The target is the gliding motility protein GldC from Saprospiraceae: MSTSSEIIVRISLDENKVPNHIEWQASEGGQKHPAESKSVFLSLLDKDTLDTSTLFLWTKECQVAEMDRNVFYALGSMADGYYKATQNTELANEMRRFVQYFGEKTGIIKPEAKI

We start from this 76-residue minibinder: NPQPLPLEIQLEWNRFKRQARRRFRRALENPEHARRFDAQLFGAAARILGAPSLEEARARMRELYDRLVAEFEGLQ

Co-folded model of the target and the binder:
């Protein structure tokens, strides 16, 4: 019999259904208070249809530079996860190269030195 | 400052996609048909998610649905 855990993301909306507050809490780990976030991305692979449902939500206080960092680390995590899930080294390396490029162009990391 | 996206449009787009895959399930058993179906969804996503209102997003989804019927109804 499996055990379960819960992750709750709570989103407050303005009158135009645009997020103005995001918080989350995980049931494991003894978390006593929700954490506030400026952004959340969810990607859900539907078991029945195999459609991928995505939600990309952020609040008005999220700055461009903060979104750049958010996306840079999210893309890096996806490249790693894709490799672990598929063992497709070629595509995972292509993804990592783009993440490197993204980080350099946004100024989050310095360009790689050439030999 | 990036402009936040309305939640309703994203939820309706996701529901639309799931419903469309259920509707054309038999056609999508063929990998070539599935590739064409995915290309239509991919090509339409930005225009639907970027709609200026929920009403316009719904109209754009209706247009896409008509195209999916035209292409895939006979392949069921």
């Amino acid at each position: 019999m499996s055990t379960s855990s819960e992750i709750i993301v709570r989103i407050s909306l303005d009158e135009n259904k645009v997020p103005n507050h995001i918080e989350w809490q995980a049931s494991e780990g003894g978390q006593k208070h929700p954490a506030e976030s400026k952004s959340v991305f969810l990607s859900l692979l539907d078991k029945d249809t195999l459609d991928t449902s995505t939600l990309f939500l952020w609040t008005k206080e999220c700055q461009v530079a903060e979104m750049d960092r958010n996306v840079f680390y999210a893309l890096g995590s996806m490249a790693d996860g894709y490799y672990k899930a598929t063992q497709n080294t070629e595509l995972a390396n292509e993804m990592r190269r783009f993440v490197q490029y993204f980080g350099e162009k946004t100024g989050i990391i310095k360009p790689e030195a050439k030999i | 400052n990036p402009q936040p996206l309305p939640l309703e449009i994203q939820l309706e787009w996701n529901r639309f996609k799931r419903q469309a895959r259920r509707r054309f399930r038999r056609a999508l058993e063929n990998p070539e048909h599935a590739r064409r179906f995915d290309a239509q969804l991919f090509g339409a996503a930005a225009r639907i998610l970027g709609a200026p209102s929920l009403e316009e997003a719904r109209a754009r989804m209706r247009e896409l649905y008509d195209r999916l019927v035209a292409e895939f109804e006979g392949l069921q």

The binder's opening loop lies by the target's Trp58. Its first helix follows the target's strand from the hydrophobic Leu57 and Leu55 toward the acidic Asp51 and Asp48. From here on, residues numbered 46 or above are the target's, and the rest are the binder's unless I say otherwise. All structures and outcomes here are computed predictions, with nothing measured.

Let's begin with L7Y. Leu7, early in the first helix, touches the target's Leu13 and Leu57 and shares a backbone hydrogen bond with its Lys17. The variant ranks higher and becomes the running best. Tyr7 loses that bond but adds Leu55 to the leucines it touches, so the ring probably covers this hydrophobic patch more fully. Glu8 also gains a salt bridge to the target's Lys17.

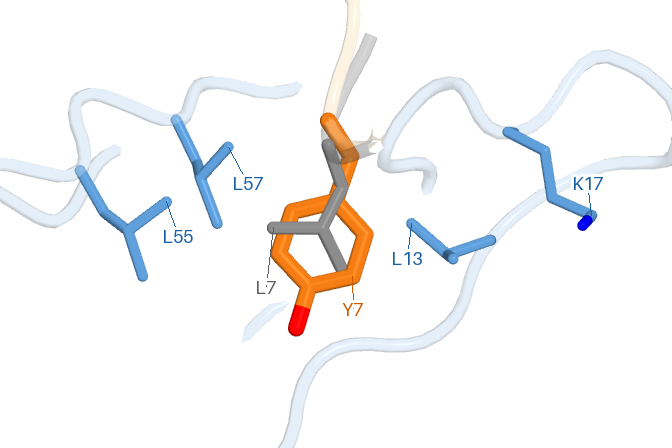
L7Y, with the old side chain gray, the new one orange, and the target's Leu13, Lys17, Leu55 and Leu57 blue. Here and below, any dashes link polar atoms that lie close in one sampled model; some don't hold up in repeat predictions, and the text doesn't count them.

Next comes Q3Y/E8A. Gln3, in the loop, only grazes Trp58, while Glu8 makes that new salt bridge. This pair ranks lower. Tyr3 does no more than graze Trp58, and Ala8 has no lasting contact, so the missing bridge is the likelier cause.

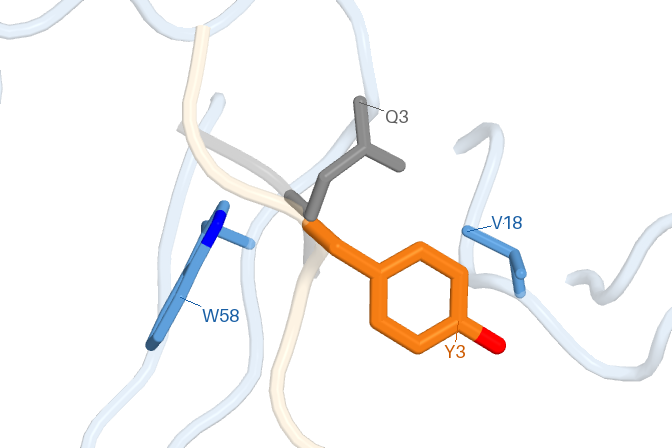
Q3Y beside the target's Val18 and Trp58.

P2W/P4Y/N14Y brings in three aromatics. Pro2 touches Gln63 and Val64 and makes a backbone hydrogen bond to Trp58. Pro4 rests against the target's Val18, Trp58 and Lys60. Asn14, in the helix, touches Ser53 and hydrogen-bonds to Thr54's backbone. The variant ranks far lower and cannot be placed reliably on the target. The rings may be too bulky, but we can't single one out.

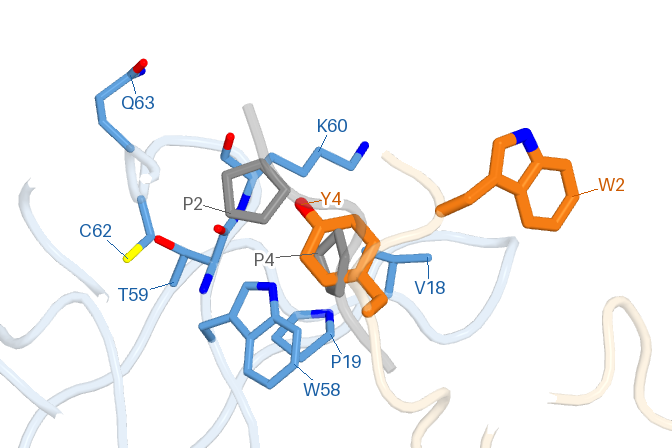
P4Y and P2W with the target's Val18, Pro19, Trp58 and nearby residues.

K17S changes a helix lysine that lies against Asp51, forms a salt bridge with it, and hydrogen-bonds to Thr52's backbone. It ranks far lower, and no dependable binding arrangement emerges. Serine presumably lacks both the reach and the charge for that job.

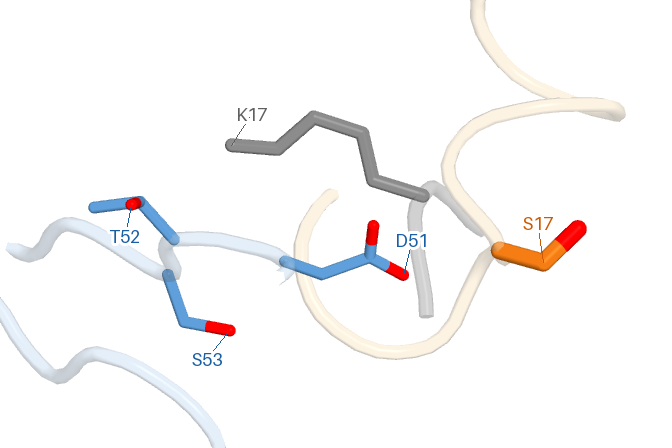
K17S near the target's Asp51, Thr52 and Ser53.

Now consider Y7I/Q10L. Tyr7 covers the leucine patch, and Gln10, a turn along, touches Leu55 and hydrogen-bonds to Phe56's backbone. Together the mutations rank far lower. Ile7 returns to the original leucine's contacts, while Leu10 keeps Leu55 but cannot make the side-chain hydrogen bond. Either loss could matter.

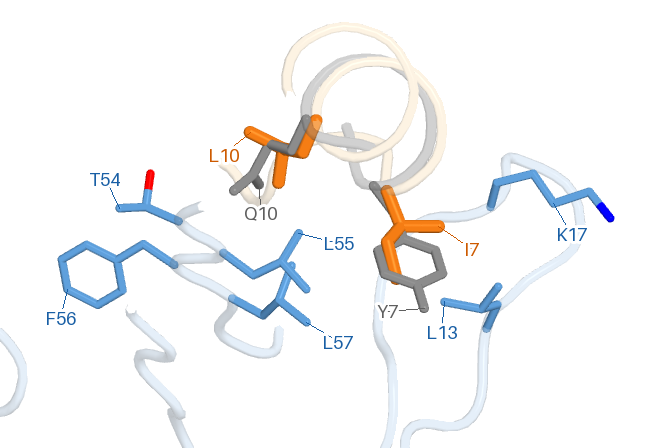
Y7I and Q10L with the target's Leu13, Lys17 and Thr54 through Leu57.

P2M/P4M/R21K replaces both loop prolines around Trp58, along with Arg21, which touches Thr49 and pairs with Asp51. The variant ranks higher, and we carry all three forward. Met2 gives up the backbone bond but spreads over Cys62, Gln63, Val64 and Met67. Met4 retains the target's Val18 and Trp58, and Lys21 keeps the arginine's contacts. Flexible Met2 reaching more surface is a plausible explanation, though nothing isolates it.

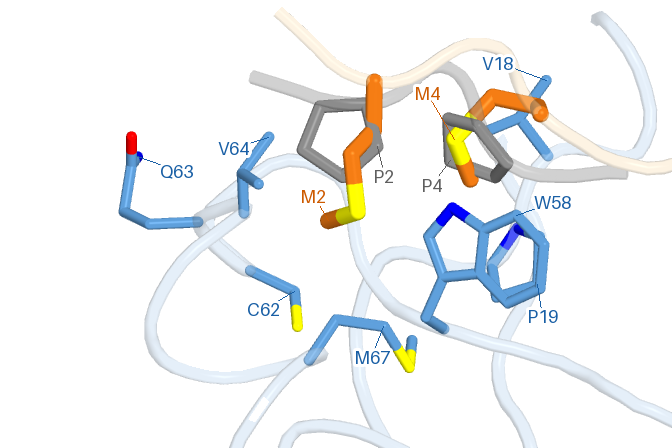
P2M and P4M among target residues including Val18, Trp58, Val64 and Met67.

M2F/R18K alters that methionine and Arg18, which touches Asp46 and hydrogen-bonds to Ser53. Against the running best, it ranks far lower. Phe2 meets Trp58 but loses Gln63 and Met67, and Lys18 only brushes the target. A rigid ring may fit less well, and lysine may be unable to replace arginine's broad hydrogen-bonding tip.

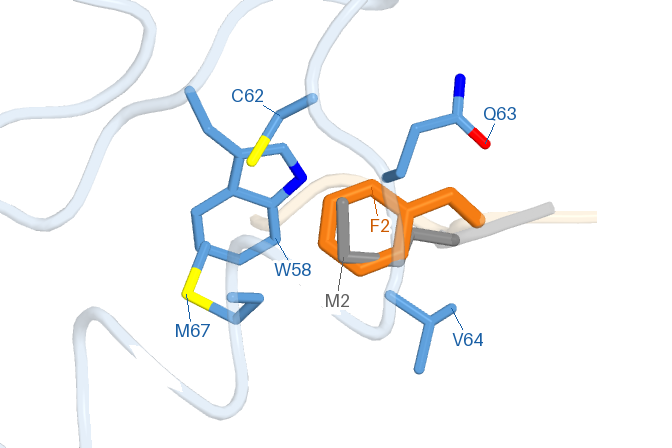
M2F with the target's Trp58, Cys62, Gln63, Val64 and Met67.

In K17W/R25E, the old residues are Lys17, partner to Asp51 and Thr52, and Arg25, which bridges to Asp48. The result ranks far lower, with the binder's position uncertain. Removing two positive charges and adding a negative one probably suits this acidic region poorly.

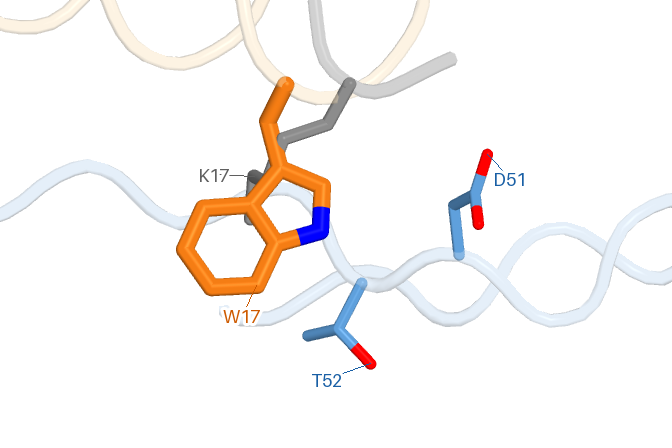
K17W beside the target's Asp51 and Thr52.

What about L5F/F37M? Leu5, in the loop, leans on Trp58, and Phe37, in the second helix, has no stable contact with the target. This variant ranks higher and takes over as the running best. Neither new residue holds a contact, although Met4 picks up the target's Pro19 and Leu57. The loop may settle differently, but the contacts offer no direct explanation.

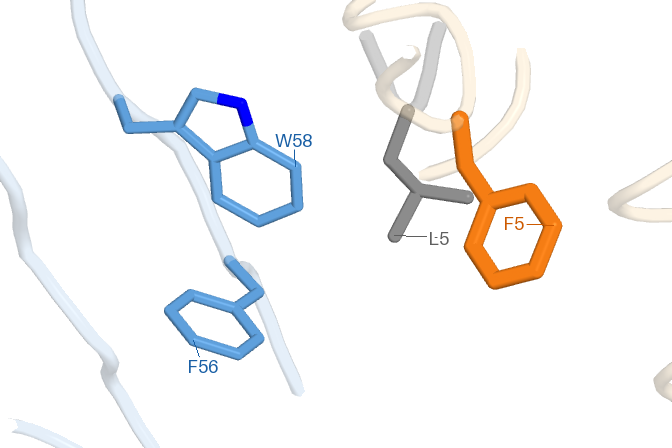
L5F near the target's Phe56 and Trp58.

E8L swaps the glutamate that pairs with the target's Lys17. On its own, it ranks far lower. Leu8 still touches the lysine but cannot form a salt bridge, which suggests the charge pairing matters. Met4 also loses its newly gained contacts.

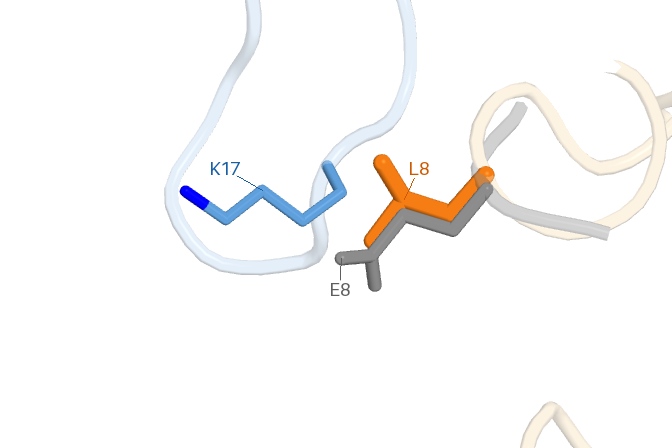
E8L and the target's Lys17.

L11I/R22K makes two conservative mutations in the first helix. Leu11 skims Leu55, while Arg22 touches Thr49 and bridges to Asp48. The pair ranks far lower. Ile11 sits against Leu55, but Lys22 keeps only Thr49, and Arg18 and Met4 lose contacts too. Positive charge alone seems insufficient at position 22, perhaps because lysine is shorter.

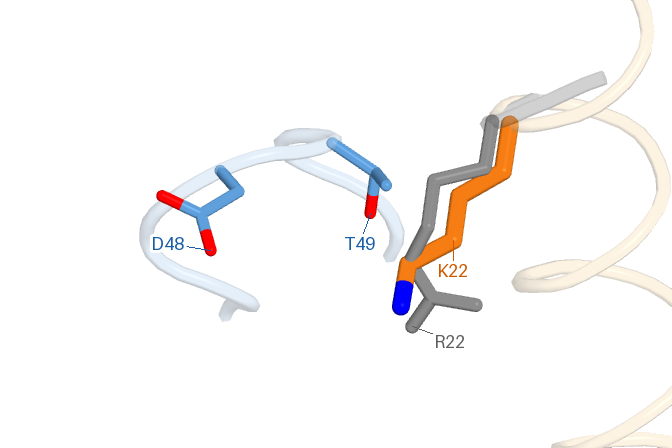
R22K with the target's Asp48 and Thr49.

N14S/K21P/R22V changes the residues bonded to Thr54, Asp51 and Asp48, respectively. It ranks far lower, and we get no trustworthy placement. Both charges are gone, serine is short, and proline likely disturbs the helix, so there are several possible causes.

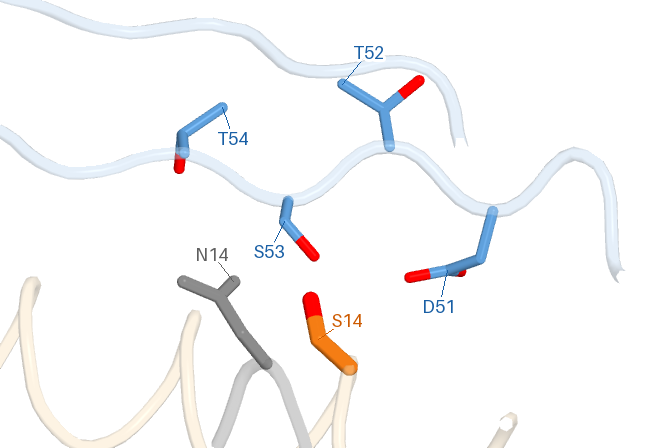
N14S, overlaid on the earlier design's pose, with the target's Asp51 through Thr54.

Take E8D/N14Q/R22A. Glu8 and Arg22 form salt bridges on either side of Asn14's bond to Thr54. This combination ranks far lower. Gln14 preserves the hydrogen bond, but Asp8 hardly reaches the target's Lys17, and Ala22 loses Asp48. I'd suspect the two broken bridges.

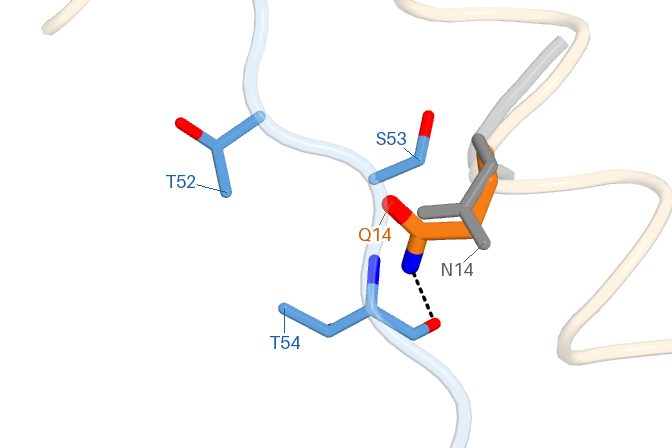
N14Q alongside the target's Thr52, Ser53 and Thr54.

K17N puts a neutral amide where the binder's lysine engages Asp51 and Thr52. The variant ranks far lower. Asn17 still touches Asp51 but makes neither the salt bridge nor the hydrogen bond. Arg18 loses Asp46 and Arg22 loses its bridge, suggesting that the lysine helps seat this whole stretch.

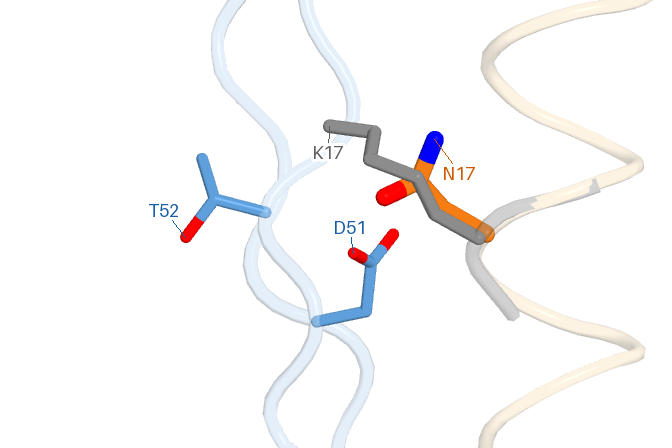
K17N next to the target's Asp51 and Thr52.

With M2S/E8Y, we change Met2, now touching Trp58 as well as Cys62 through Val64 and Met67, and Glu8, paired with the target's Lys17. The design ranks far lower. Ser2 has no persistent contact, and Tyr8 lies against the target's Leu13 and Lys17 without a salt bridge. That extra packing apparently cannot offset the losses.

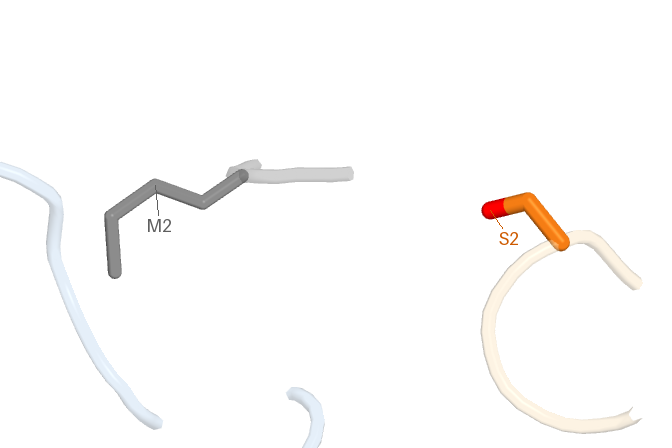
M2S, with the old binder overlaid on the new pose and no target residue near enough to draw.

R22F/L41W replaces Arg22, at Asp48 and Thr49, and Leu41, which just reaches Asp51 from the second helix. These mutations rank far lower. Neither ring engages the target consistently, and Met4 and Arg18 lose contacts. Aromatic bulk seems a poor substitute for charge pairing at this polar loop.

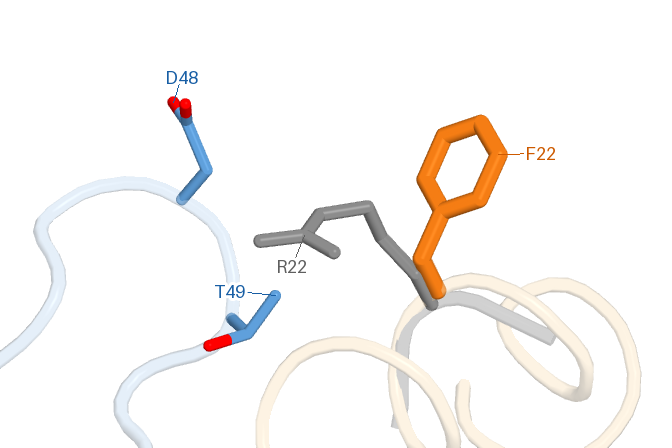
R22F by the target's Asp48 and Thr49.

The overall best, then, is P2M/P4M/L5F/L7Y/R21K/F37M, which ranks far higher than the start and has a confidently predicted interface: NMQMFPYEIQLEWNRFKRQAKRRFRRALENPEHARRMDAQLFGAAARILGAPSLEEARARMRELYDRLVAEFEGLQ

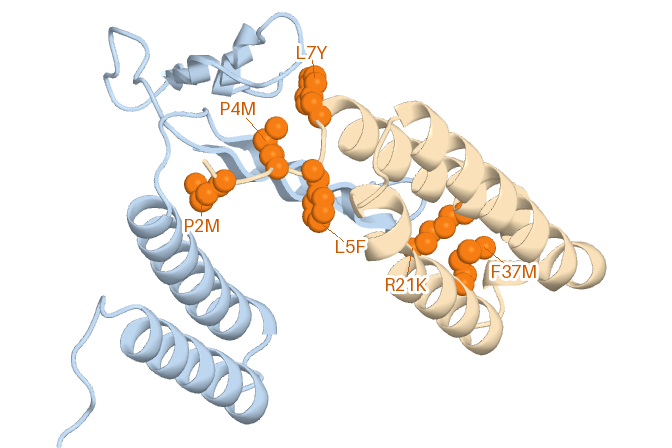
The final complex, with the target pale blue, the binder pale orange, and side chains that differ from the start as orange spheres.

So what does GldC want from a binder? At the hydrophobic end, the predictions favor tyrosine at position 7, over the target's leucines. They also favor flexible methionines at 2 and 4 around Trp58, though these arrive together with Lys21, and the roles of Phe5 and Met37 remain unclear. Along the strand, the favored design keeps amides at 10 and 14 to hydrogen-bond with the target's backbone.

For charged positions, the predictions favor both sign and reach: Glu8 for the target's Lys17, lysines at 17 and 21 for Asp51, Arg18 for Asp46 and Ser53, and Arg22 for Asp48. Single mutations make the case clearest at 8 and 17. The predictions argue against shortening or neutralizing the side chains at 8, 17 and 22 and, less certainly, against a ring or a tiny residue at 2 or a proline within the helix.